# Side-chain swaps in a minibinder against an Acb2/Tad1 hairpin domain protein

The target was an Acb2/Tad1 hairpin domain-containing protein from Bacillales.

Target sequence: MSNTCFKCGKSEVMTEFCSDCLLGTSKIENNFKYHSPKEGQPKKYEDIREKAKELAYLIDELCPNSREKSVAMTELETAVMWANASIARN

Starting minibinder: SEEEKEEILDTLYKYLELLKIEYEIADDEDLMDMIKEDLSIITRHVKELHDDFDDEFDELKKNANKADSPKELKKSVKDYIKLMKKVIEDVENN

Co-folded model of the target and the binder:
């Protein structure tokens, strides 16, 4: 079912807002928003965690269930912890 | 086997070193959520390696998640370090 953007009226969008209006809204919210501890978390940690999650999904899809797959997931989680520690200490 | 024991110990020492770093940085309020998530991950990994201390780790995880200040979280990380040393000692002696 398609939607019409509530802000600009562009049709055939999959959400309440089109990509351009959604991006603009997000920028305004970030620029004028009070920074809470959760919202002030460094972008570097978020970027690493999101990419690791993408890789975890790919491993889950491509690799047969096996001990080696389980080890790969564990090592990926551990690698993220070390990467975060590197950012936090330096 | 002795080879499996050495692999477990290598992993446990790796987590111990990571916990020491977590203790060092726990004063930063902005890192509290990251540290809590890391403690949860370490808890799950250690339980998979050596399940004799599961109840103790569950209690520490509960306490860490309740922490509302860097001081409280830093104490929780210190308790994790103490427990991890006990796990390592138990593995070495068995």

All structures and effects on binding described here were computed, not measured in an experiment.

## 1. L18V and E24K

Swapping in L18V and E24K, both on binder helix 1, was computed to be strongly unfavorable. L18 had rested against target M81 and W82, while E24 formed a salt bridge with target R89. The variant could not be placed reliably on the target. Valine's shorter reach and a lysine facing an arginine were both plausible causes, and the starting sequence remained the working design.

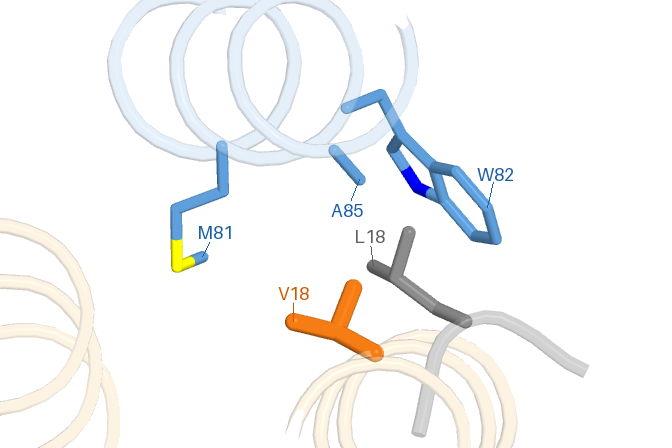
L18V near target M81, W82 and A85, with the old side chain in gray, the new one in orange and target residues in blue. The close-ups each come from a single predicted structure, whose polar contacts are dashed; the text counts only contacts that most of the models share.

## 2. M34A and D38L

The helix 2 pair M34A and D38L came out far behind in the prediction and was dropped. M34 had lain against target Y45 and N84, and D38 against target M81. No trustworthy bound structure emerged. Alanine presumably gave up methionine's packing, and leucine may have fitted poorly in a polar residue's place.

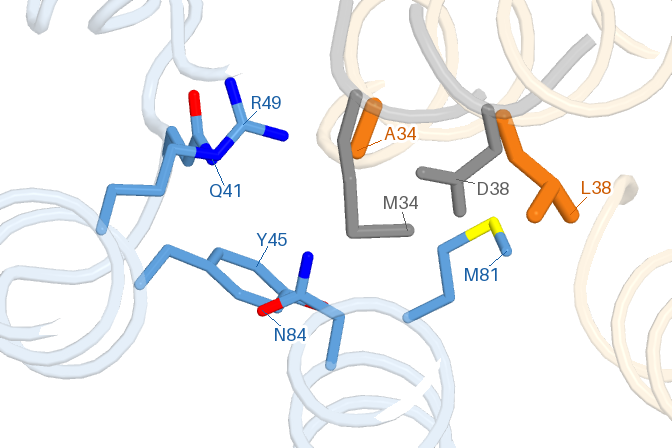
M34A and D38L with target Q41, Y45, R49, M81 and N84.

## 3. K14E

K14E left predicted binding about the same and was not kept. On helix 1, the lysine had paired with target E75 and touched T78 and W82. Glutamate lost the first two contacts but stayed against W82 and added a hydrogen bond to it, apparently an even trade.

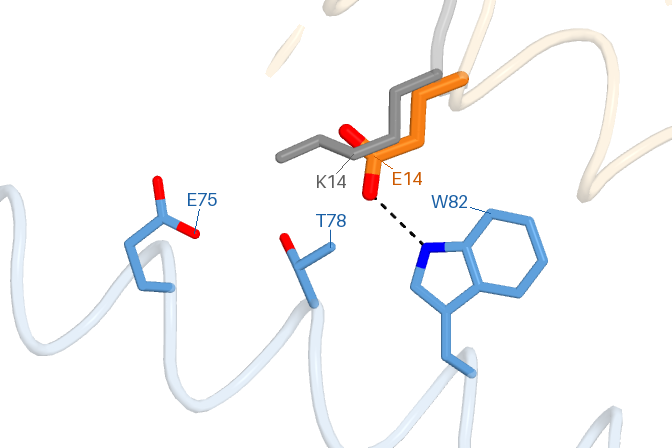
K14E beside target E75, T78 and W82.

## 4. D33E

D33E was computed to be neutral, so the working design stood. Neither acid made a lasting target contact from this helix 2 position, which probably left the extra methylene with nothing to do.

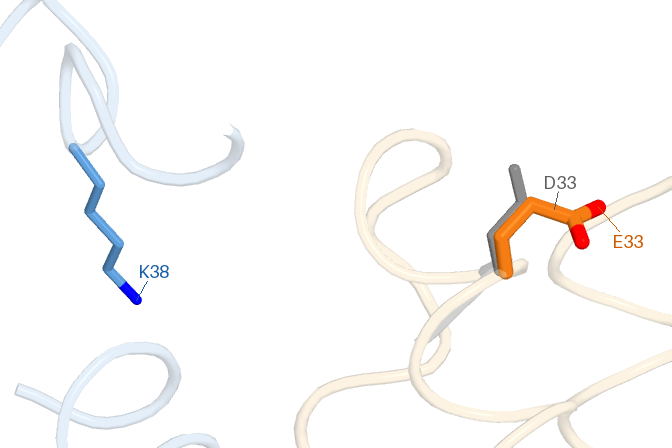
D33E shown with target K38.

## 5. I25V and L31H

I25V with L31H was predicted to improve binding, and this variant became the working design. On helix 2, L31 had only leaned on target Y45. Histidine kept that contact, reached target A88, and hydrogen-bonded to target Q41 and Y45. On helix 1, V25 retained the contact with target A88 and added R89. Elsewhere, binder Y15 met target M81 and binder D30 met target P42.

A ring able both to pack and to hydrogen-bond seemed well suited to this partly polar patch, although neither swap was tested alone.

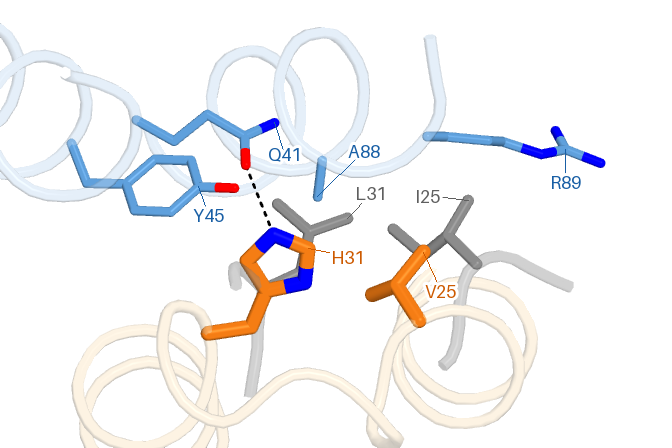
L31H and I25V among target Q41, Y45, A88 and R89.

## 6. I21V and D38E

Combining I21V and D38E made no real difference to the prediction, and neither was retained. On helix 1, valine touched target A85 and R89 just as isoleucine had. E38 stayed against target M81 and hydrogen-bonded to target N84, while binder Y15 lost its M81 contact. Both conservative swaps may have been tolerated, or their effects may have cancelled.

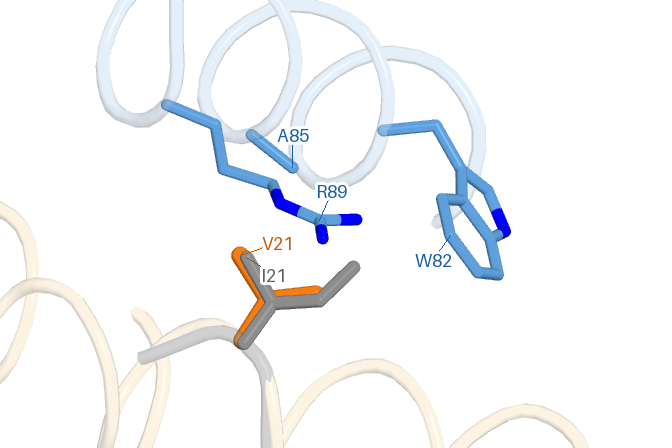
I21V with target W82, A85 and R89.

## 7. D30V and R44F

D30V plus R44F, both on helix 2, was predicted to impair binding and was discarded. Valine preserved the contact with target P42, but phenylalanine gave up R44's salt bridge to target E77 and found no stable partner. Binder H31 also lost its hydrogen bond to target Q41 and its packing against target Y45. Either the missing charge pair or the disturbance around H31 could have been responsible.

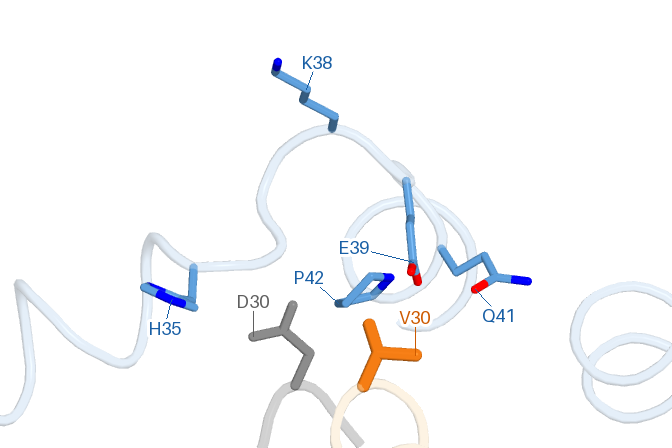
D30V near target H35, K38, E39, Q41 and P42.

## 8. E7M and D30S

The variant carrying E7M and D30S came out behind in the prediction and was set aside. E7, on helix 1, had formed a salt bridge with target R67, whereas methionine made no persistent contact. S30 still touched target P42, but binder Y15 slipped off target M81, and binder H31 again lost its bond to target Q41.

That repeated loss hinted that D30 helped position its neighbor. However, both variants also removed a salt bridge elsewhere, so D30's share was uncertain.

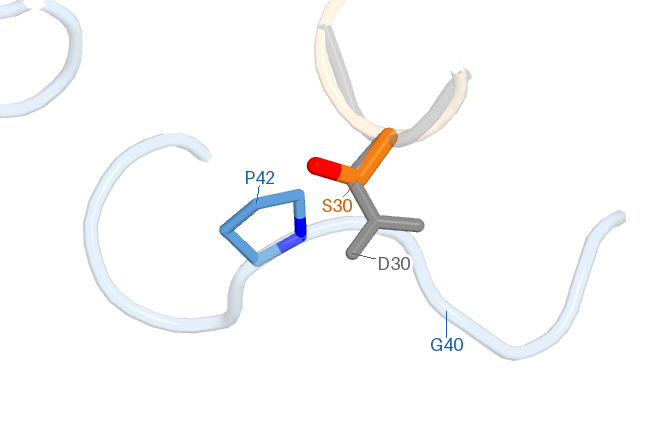
D30S beside target G40 and P42, with the old binder overlaid on the new pose.

## 9. D10A and K14E

Together on helix 1, D10A and K14E were computed to be favorable, and both entered the working design. Position 10 had no consistent target contact before or after. K14 by now only grazed target W82, while glutamate lay against it and formed a hydrogen bond, as a carboxylate can with an indole NH.

K14E alone had been neutral in variant 3, where it cost a salt bridge. Here the lysine had less to lose. Alternatively, D10A may have helped by favoring the helix or removing a like charge one turn from E14.

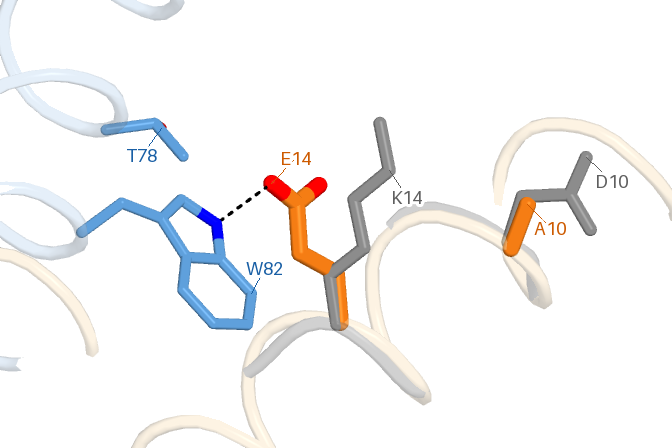
K14E and D10A with target T78 and W82, the old binder superimposed on the new pose.

## 10. D33E

On this background, D33E again left the prediction essentially unchanged and was not adopted. D33 now rested against target H35, which glutamate merely brushed, suggesting that this contact was worth little.

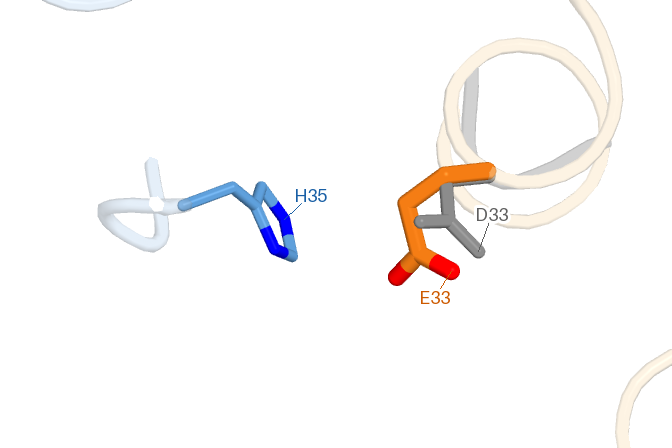
D33E next to target H35.

## 11. D38N and H45Y

The helix 2 swaps D38N and H45Y were computed to be unfavorable and went no further. In the working design, D38 now hydrogen-bonded to target N84 as well as touching M81. Asparagine kept only the M81 contact. The new tyrosine reproduced histidine's packing against target T74 and E77 and its hydrogen bond to E77, and binder I41 gained an E77 contact. The missing N84 bond was the most visible explanation, though tyrosine's bulk could not be excluded.

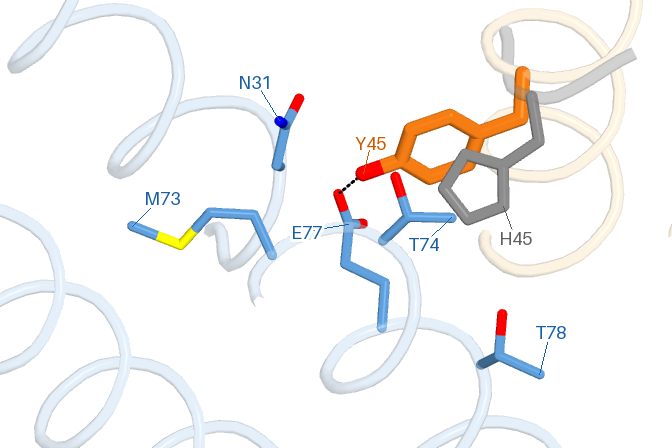
H45Y among target N31, M73, T74, E77 and T78.

## 12. H31F and D38I

H31F with D38I was predicted to impair binding severely and was rejected. Phenylalanine kept only the contact with target A88, losing the packing against target Y45 and the hydrogen bonds to it and Q41. Isoleucine still touched target M81 but could not bond to N84, and binder D30 left target P42. Hydrophobic side chains seemed poor substitutes for these polar interactions, though the cost could not be divided between the swaps.

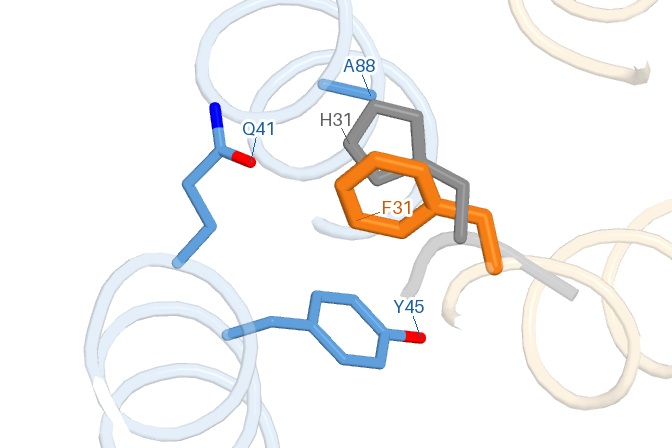
H31F with target Q41, Y45 and A88.

## 13. I41T

I41T came out ahead in the prediction and joined the working design. Both isoleucine and the smaller, more polar threonine sat against target M81 from helix 2, so the contacts did not explain the gain.

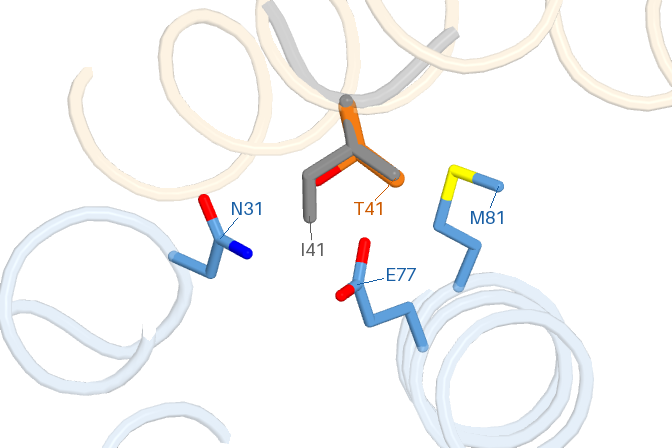
I41T near target N31, E77 and M81.

## 14. E22F

With E22F, predicted binding held level, and the working design kept its glutamate. E22, on helix 1, had no regular partner on the target, whereas phenylalanine reached target A85. An added hydrophobic contact was evidently not enough by itself.

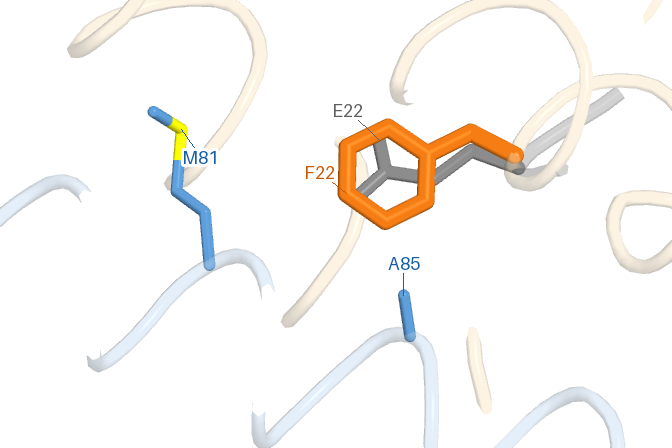
E22F beside target M81 and A85.

## 15. E14V

E14V was predicted to impair binding and was not carried forward. Valine still touched target W82 but could not hydrogen-bond to it. Binder H45 also lost its hydrogen bond to target E77, while binder T41 gained a contact there. The lost bonds plausibly accounted for the decline, although lysine had matched glutamate without the W82 bond in variant 3, perhaps because its salt bridge compensated.

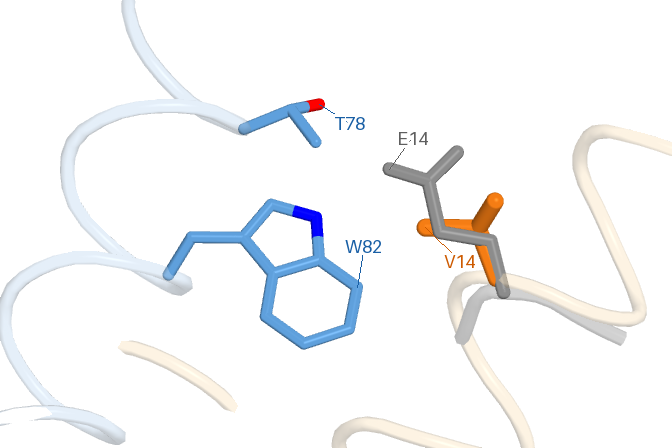
E14V with target T78 and W82.

## 16. H31W

H31W fell far behind in the prediction, so histidine stayed. Tryptophan spread across target P42, Y45, I87 and A88 but made neither of histidine's hydrogen bonds to target Q41 and Y45. Binder D38 also lost its bond to target N84. This single swap suggested that compact size and well-placed polar atoms mattered more here than broad packing.

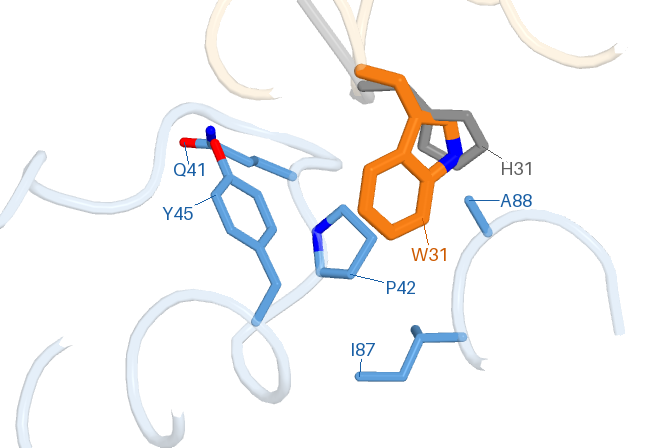
H31W among target Q41, P42, Y45, I87 and A88.

## The final design and what the target wants

The best design carried D10A, K14E, I25V, L31H and I41T. It came out far ahead of the start in the prediction, with a confidently modelled interface.

Final sequence: SEEEKEEILATLYEYLELLKIEYEVADDEDHMDMIKEDLSTITRHVKELHDDFDDEFDELKKNANKADSPKELKKSVKDYIKLMKKVIEDVENN

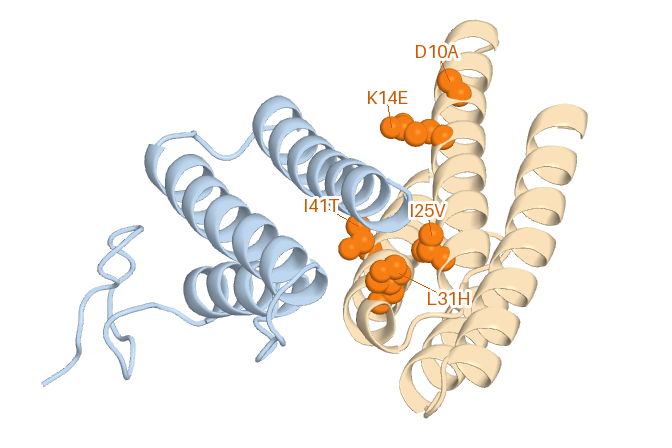
The whole final complex, with the target in pale blue, the binder in pale orange and side chains that differ from the start as orange spheres.

The predictions favored two binder helices covering target M81 and W82. Binder Y15, L18 and I42 supplied hydrophobic packing there, joined by E17 and by T41, which was preferred to isoleucine. Aliphatic side chains at binder positions 21 and 25 covered target A85, A88 and R89, and binder M34 lay against target Y45 and N84.

Around that core, the predictions favored matched polar groups. The best-supported choices were histidine at binder position 31, bonding to target Q41 and Y45, and glutamate over valine at position 14, bonding to target W82. Paired swaps gave less direct support for an acid at binder position 38 facing target N84, and for the salt bridges from binder E24, D30 and R44 to target R89, K38 and E77, respectively. Binder H45 added a hydrogen bond to target E77.

The computed results argued against large aromatics at binder position 31 and against trading hydrogen bonds or salt bridges for hydrophobic bulk. More tentatively, they also discouraged shortening binder L18 or M34.